A lone tryptophan, carried on a helix, marked the site for this nanobody on a PadR family transcriptional regulator from Lactobacillaceae. All structures and binding changes described here came from computer prediction, with nothing measured in the lab.

The target sequence was: MKGKEIILGILQDGPHTGYEINDIFQTRLNHFFDGTFGMIYPTLKKLEIEGLVSKEQVAQTDKPNKNVYSITPAGEKVFSVALLKPTSDEVLKSDFLMRLYFSEHLPEEQVIAFIKEEIARKSAKLVNLKEQLNQWVGSGMTTTQKIAFNYGIAYYKSTLAVLNDTLAQYKNGAE

The starting nanobody, our first template, was: DVQLQASGGGSVQAGGSLRLSCVASQNIDEDYTGGWYRQVPGSQRERVALIYLKKIKYAGSVEGRFTISRDNAKNSIYLQMNNLKPEDSAVYYCRALKGYLYWGQGTQVTVSS

Computed backbone of the complex, before any changes:
């Protein structure tokens, strides 16, 4: 699914501000969507021009008016079609794996440094994903949303296990 | 974290009325979307009614029979169900949307012919 279709998906639940859409991307969807998210407001403008969302200004006391976005019937149809398409293959882009692939002639201490850095990165992501899951389960997380999050947790746990085992092999001189 | 408590379900004969209530555990800003959904076992949860500010939307099957309302001072949303039919039998869930979704526990409505 493309970024505009994901925004339509969020709006299926009801009206949202652009800030609320951005917050959902940052907190719940950033683990699944590998794309630049800095284009939310241009994307919302495009969706409005295409008639897939509507925008309403809502007055606020002592604050600037806020823009609230709602999905239109045309937008609901576009999202339903997009959701039923066959899934695309995953695109794995890992600078860490690419460097590791070419590291035959690097000093061992440099390879260990790459592995340690990746362990730290993935460990922090796993902790963050677990905390988001705990908070969301109490807030009406659906069964299919839980499956997607558990998939991500399993990914980090499995890759960390490989990295930790590899690091232990270097310490034991198993190579 | 917002907790919702739904109540007011029960058994009635066809043509009867029920009023469902949903109370939030804390004050939500007045611009949240309140809603009622219902689910029959084995089916997907379906939208019954939404209220956002002054705008109200009903499912076609309940329009003219059901009325959604809200009382912000009591942190509550209501569903007045009139002229109930056997096909209205379901578990009814309230929902609040303010960025994230918050669901209440269901309340059973049973309409006998």

Residues are numbered sequentially along each chain, without an antibody numbering scheme. Every edit was in the nanobody, and each variant was compared with the template, the best design up to that point.

The first variant put isoleucine in place of Lys55 in CDR2 and tyrosine in place of Leu101 in CDR3. The lysine had formed a salt bridge with the target's Glu56, and the leucine had rested on its Asp13. Predicted affinity rose sharply, and this became the template. The nanobody shifted, with Ile55 lying against target Glu56, Val58 and Val68. Tyr101 touched target Asp13, Trp136 and Gly140, hydrogen bonding to Gln145 and the Trp136 backbone. Both edits probably buried more surface, though their shares could not be separated.

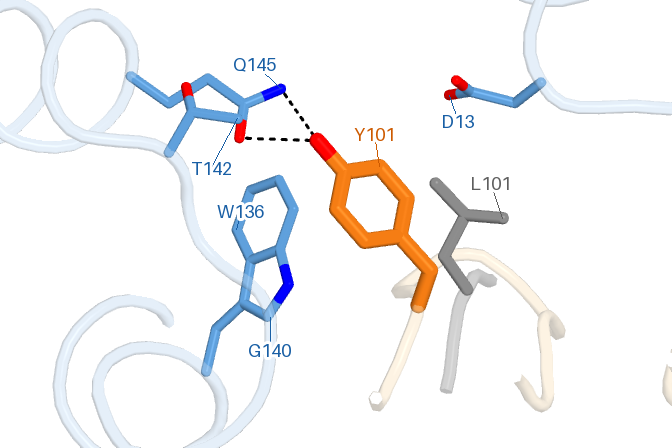
Tyrosine in place of Leu101 near Asp13, Trp136, Gly140 and Gln145, with the old side chain gray, the new one orange and target residues blue. Only one of the repeated predictions is pictured each time, with dashes for its possible hydrogen bonds; a bond that most other predictions lack is treated as absent in the text.

Next came leucine in place of Gly34 in CDR1, glutamine in place of Lys57 in CDR2, and phenylalanine in place of Tyr100 in CDR3. The glycine had no stable contact, the lysine grazed target Glu56 and Ser70, and the tyrosine met target Arg28, Gln132 and Trp136, hydrogen bonding to Gln132. This was a better predicted binder, and all three edits were carried forward. Leu34 made no lasting contact, Gln57 hydrogen bonded to target Ser70, and Phe100 added target Gln135 to the ring's neighbors. The nanobody's Tyr102 also settled against Trp136 and bonded to the Gln135 backbone. A snugger CDR3 may have contributed.

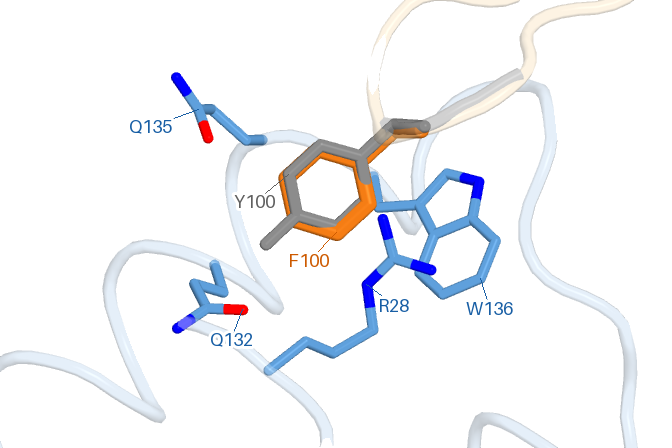
Phenylalanine in place of Tyr100, with target Arg28, Gln132, Gln135 and Trp136.

We then had asparagine in place of Asp31 in CDR1, phenylalanine in place of Leu97 in CDR3, and leucine in place of Tyr101. Asp31 had paired with the target's Lys66, Leu97 had touched its Asp13, and Tyr101 its Trp136. Predicted affinity fell steeply. The salt bridge vanished, Phe97 moved to target His16, and Leu101 kept only backbone bonds to target Ser139 and Gly140. Losing the charge or the tyrosine ring could explain the drop.

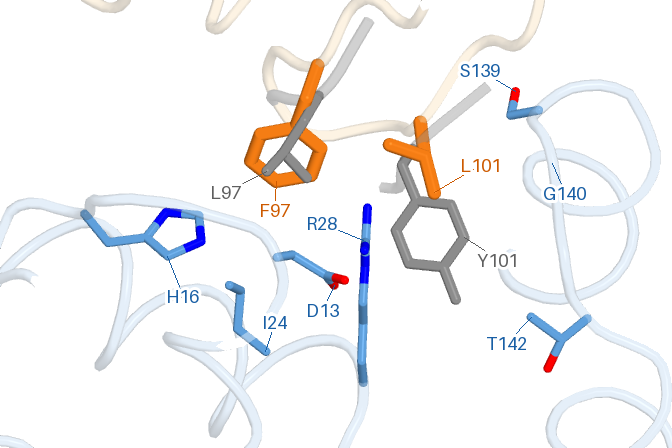
Leucine in place of Tyr101 and phenylalanine in place of Leu97, with target Asp13, His16, Ser139 and Gly140.

Another variant carried phenylalanine in place of Leu50 in CDR2, tyrosine in place of Phe100, and arginine in place of Tyr101. Leu50 had skimmed target Gly14 and Pro15, while both rings had leaned on target Trp136. It was a far poorer predicted binder. Phe50 gained contact along target Asp13 to Pro15, but Tyr100 left target Arg28 and Gln132. Arg101 formed a salt bridge with Asp13, apparently a poor substitute for touching Trp136.

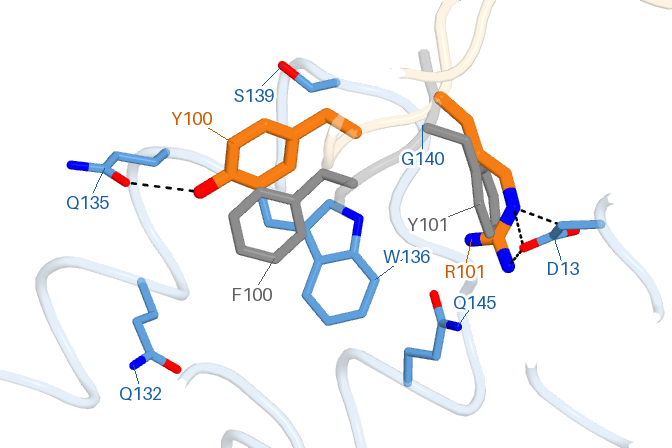
Arginine in place of Tyr101 and tyrosine in place of Phe100, with target Asp13, Gln135 and Trp136.

Lysine in place of Asp31, tryptophan in place of Tyr52 and lysine in place of Tyr102 came together. Asp31 had bridged to target Lys66, and Tyr102 had touched target Trp136. Tyr52, in CDR2, had covered target Pro15 and Val68 and hydrogen bonded to Glu20. The combination was expected to hurt badly. No reliable arrangement emerged, so repulsion between Lys31 and Lys66 remained only a guess.

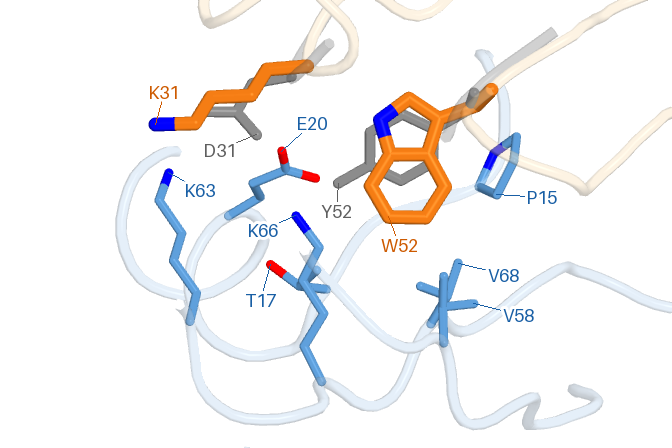
Tryptophan in place of Tyr52 and lysine in place of Asp31, with target Pro15, Glu20, Lys66 and Val68.

The next variant had glutamate in place of Ile55, which lay on target Glu56, Val58 and Val68, and isoleucine in place of both Phe100 and Tyr102, beside target Trp136. Predicted affinity dropped a long way, and the nanobody could not be placed with confidence. Setting an acid beside Glu56 and removing two rings were both plausible causes.

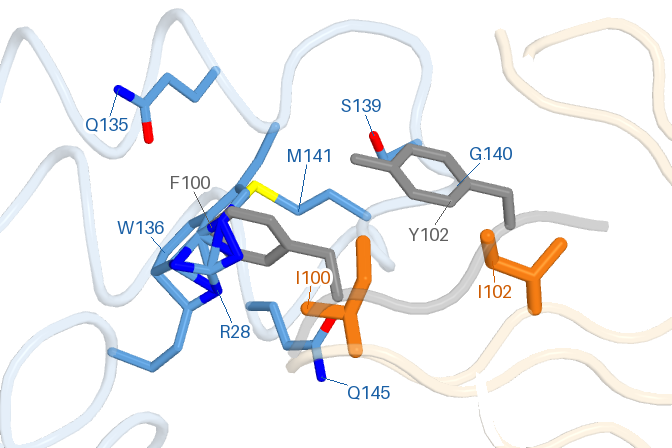
Isoleucine in place of Phe100 and of Tyr102, with target Arg28, Gln135 and Trp136.

In CDR1, we saw tryptophan in place of Tyr32, which had no consistent contact, and asparagine in place of Thr33, which brushed target Pro15. Predicted affinity held about level, and the template stayed. Trp32 found no steady partner. Asn33 hydrogen bonded to the Pro15 backbone while Tyr102 lost its bond to target Gln135, perhaps an even trade.

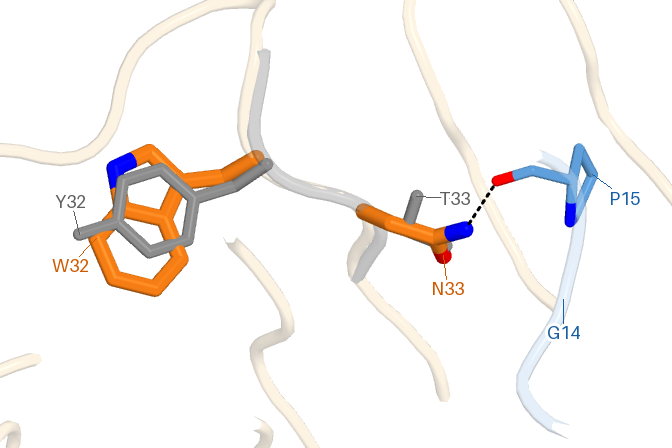
Asparagine in place of Thr33 and tryptophan in place of Tyr32, with target Gly14 and Pro15.

In CDR2, a variant put isoleucine in place of Leu53, which sat on target Val58, and threonine in place of Lys54, which only grazed it. Predicted binding was essentially unchanged, and neither edit was kept. The new residues met Val58 much as before, suggesting that either branched hydrocarbon suited position 53.

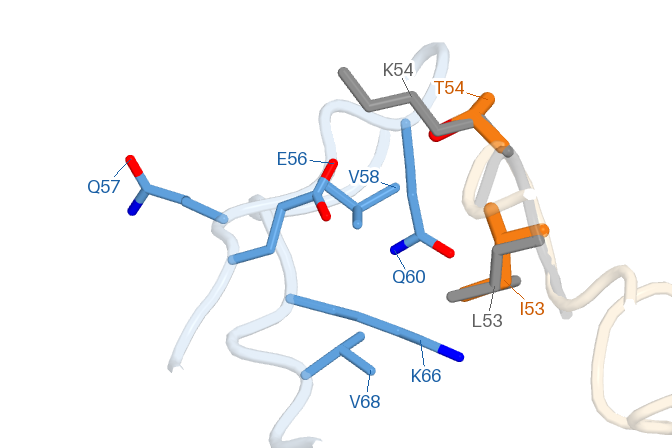
Isoleucine in place of Leu53 and threonine in place of Lys54, with target Val58 and its neighbors.

Then came serine in place of Asp31, the partner of target Lys66, and threonine in place of Tyr52, which spanned target Pro15, Glu20 and Val68. This was a much poorer predicted binder, with no trustworthy structure. Serine lacks the charge and threonine the reach, and either shortfall might have mattered.

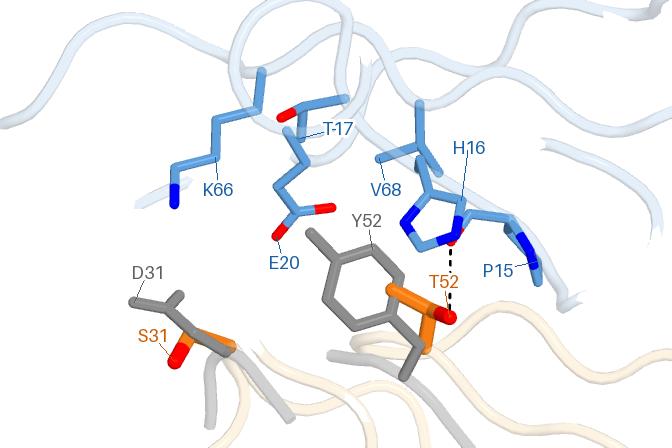
Threonine in place of Tyr52 and serine in place of Asp31, with target Pro15, Glu20, Lys66 and Val68.

Aspartate in place of Glu30, a CDR1 residue without a regular partner, accompanied asparagine in place of Thr33, near target Pro15. Predicted affinity hardly moved, so the template stood. Asp30 stayed unengaged, and Asn33 again bonded to the Pro15 backbone. That bond seemed to add little, perhaps because it merely replaced one to water.

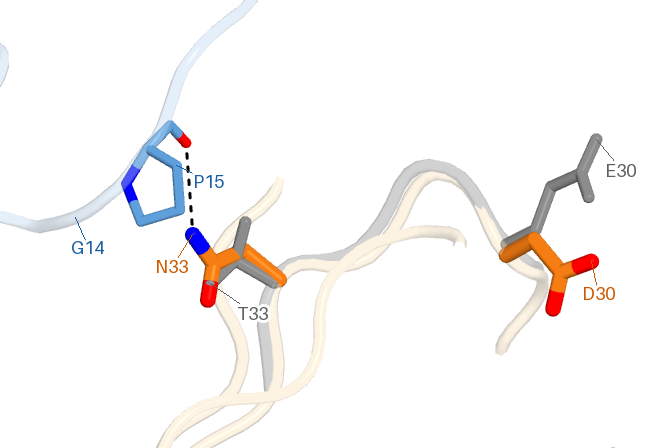
Asparagine in place of Thr33 and aspartate in place of Glu30, with target Gly14 and Pro15.

Another pairing was asparagine in place of Tyr52, on target Pro15 and Val68, and threonine in place of Tyr102, on target Trp136. These edits were expected to hurt greatly. Asn52 kept the bond to target Glu20 and added one to the Pro15 backbone, but lost Val68. Thr102 merely skimmed target Ser139. Hydrogen bonds apparently could not make up for the missing rings.

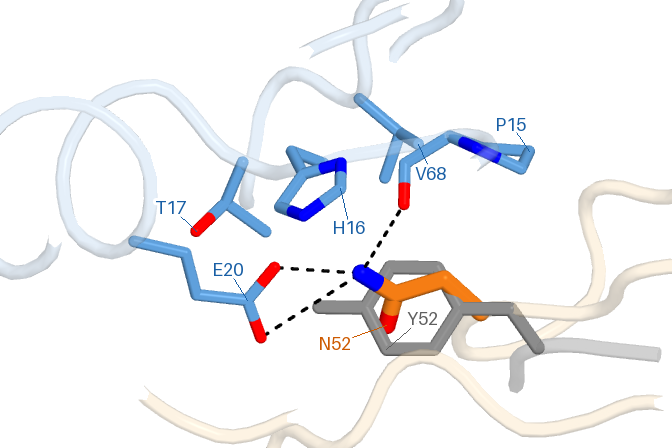
Asparagine in place of Tyr52, with target Pro15, Glu20 and Val68.

One variant put leucine in place of Phe100, alanine in place of Tyr101 and lysine in place of Tyr102, all previously touching target Trp136. Predicted affinity fell heavily. Only Leu100 still reached the tryptophan, while Ala101 and Lys102 lay near target Ser139. New salt bridges, from the nanobody's Arg47 to target Glu76 and from its Arg95 to target Asp13, seemingly could not replace the aromatic contacts.

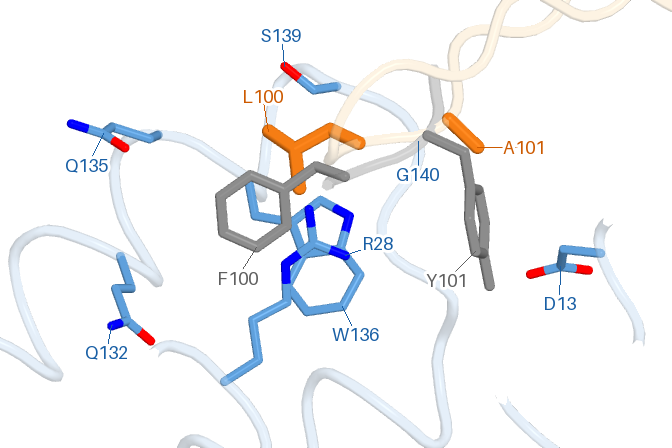
Leucine in place of Phe100 and alanine in place of Tyr101, with target Arg28, Trp136, Ser139 and Gly140.

Aspartate in place of Phe100 came with phenylalanine in place of Tyr102. Both old rings had contacted target Gln135 and Trp136, and Phe100 also Arg28 and Gln132. The result was a far weaker predicted binder whose position was uncertain. Burying a charge where a ring had been seemed the likelier cost, despite Arg28 nearby.

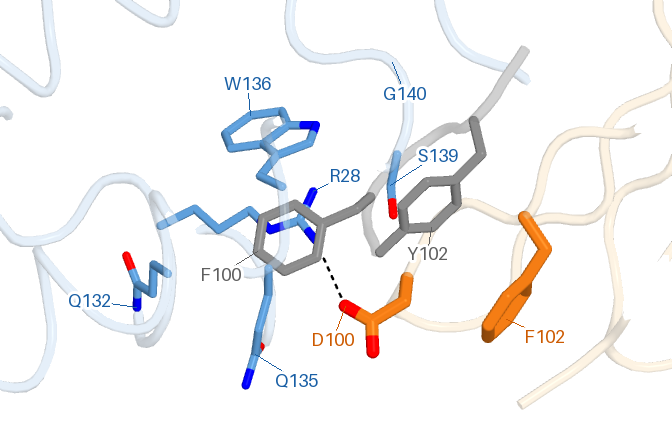
Aspartate in place of Phe100 and phenylalanine in place of Tyr102, with target Arg28, Gln135 and Trp136.

We also had arginine in place of Asp31, opposite target Lys66, and leucine in place of Arg95, a CDR3 residue bonded to the target's Asp13 backbone. Predicted affinity plunged, leaving no dependable contacts to inspect. Chemically, Arg31 might repel Lys66, and a leucine side chain cannot donate a hydrogen bond.

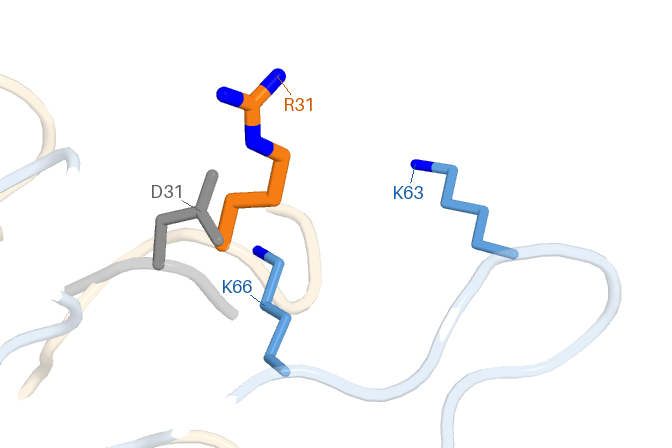
Arginine in place of Asp31, with target Lys63 and Lys66.

Glutamate in place of Leu53, on target Val58, was combined with isoleucine in place of Tyr101, which stretched between target Asp13, Trp136 and Gln145. This was expected to hurt severely. Glu53 left Val58 for a salt bridge with target Lys66, and Ile101 touched only Asp13. Tyr102 also came off Trp136, suggesting that Tyr101 had helped hold the loop there.

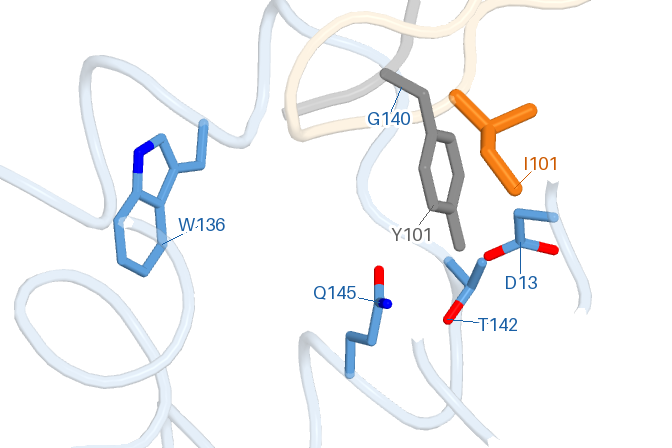
Isoleucine in place of Tyr101, with target Asp13, Trp136, Gly140 and Gln145.

A further variant had aspartate in place of Leu53, leucine in place of Gly99 and isoleucine in place of Tyr101. The old residues had touched target Val58, Arg28 and Trp136 respectively, the CDR3 glycine through a backbone hydrogen bond. Predicted affinity was far lower, and the model settled on no convincing complex. Crowding at position 99 may have compounded the other two losses.

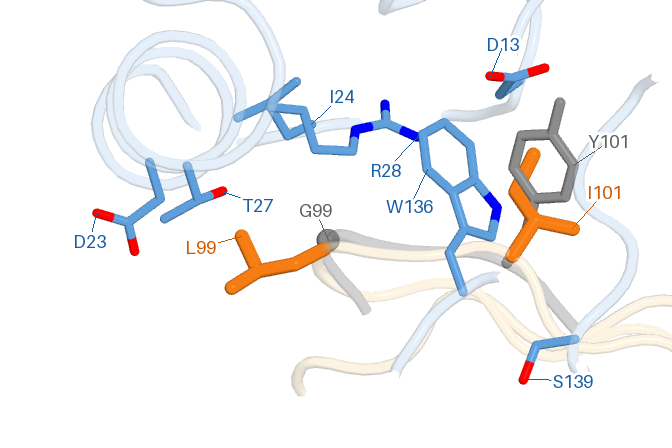
Isoleucine in place of Tyr101 and leucine in place of Gly99, with target Asp13, Arg28 and Trp136.

The second variant thus remained the best, carrying Leu34, Ile55, Gln57, Phe100 and Tyr101. It was a far better predicted binder than the start, although its modelled interface was only moderately confident.

Its sequence was: DVQLQASGGGSVQAGGSLRLSCVASQNIDEDYTLGWYRQVPGSQRERVALIYLKIIQYAGSVEGRFTISRDNAKNSIYLQMNNLKPEDSAVYYCRALKGFYYWGQGTQVTVSS

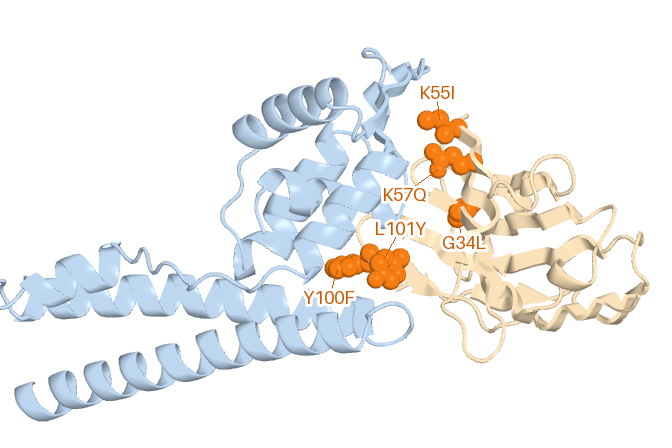
The final complex, with the target pale blue, the nanobody pale orange and side chains that differ from the start as orange spheres.

So what did this target want? The predictions favored aromatic rings around its Trp136, supplied by the nanobody's Phe100, Tyr101 and Tyr102, with Tyr101 also bonding to target Gln145. They favored branched hydrophobic residues at nanobody positions 53 and 55 against target Val58, and tyrosine at 52 across target Pro15, Val68 and Glu20. Around these, the best design kept Asp31 facing target Lys66, Gln57 at target Ser70, Arg95 at the target's Asp13 backbone and Gly99 beside target Arg28.

Because edits always came in groups, no single position's contribution was established. Still, the predictions argued against trading those rings for nonaromatic side chains, placing acids at 53 or 55, or removing the negative charge at 31. New salt bridges did not rescue variants that gave up aromatic contacts, and the edits tried at 30, 32, 33 and 54 made little predicted difference.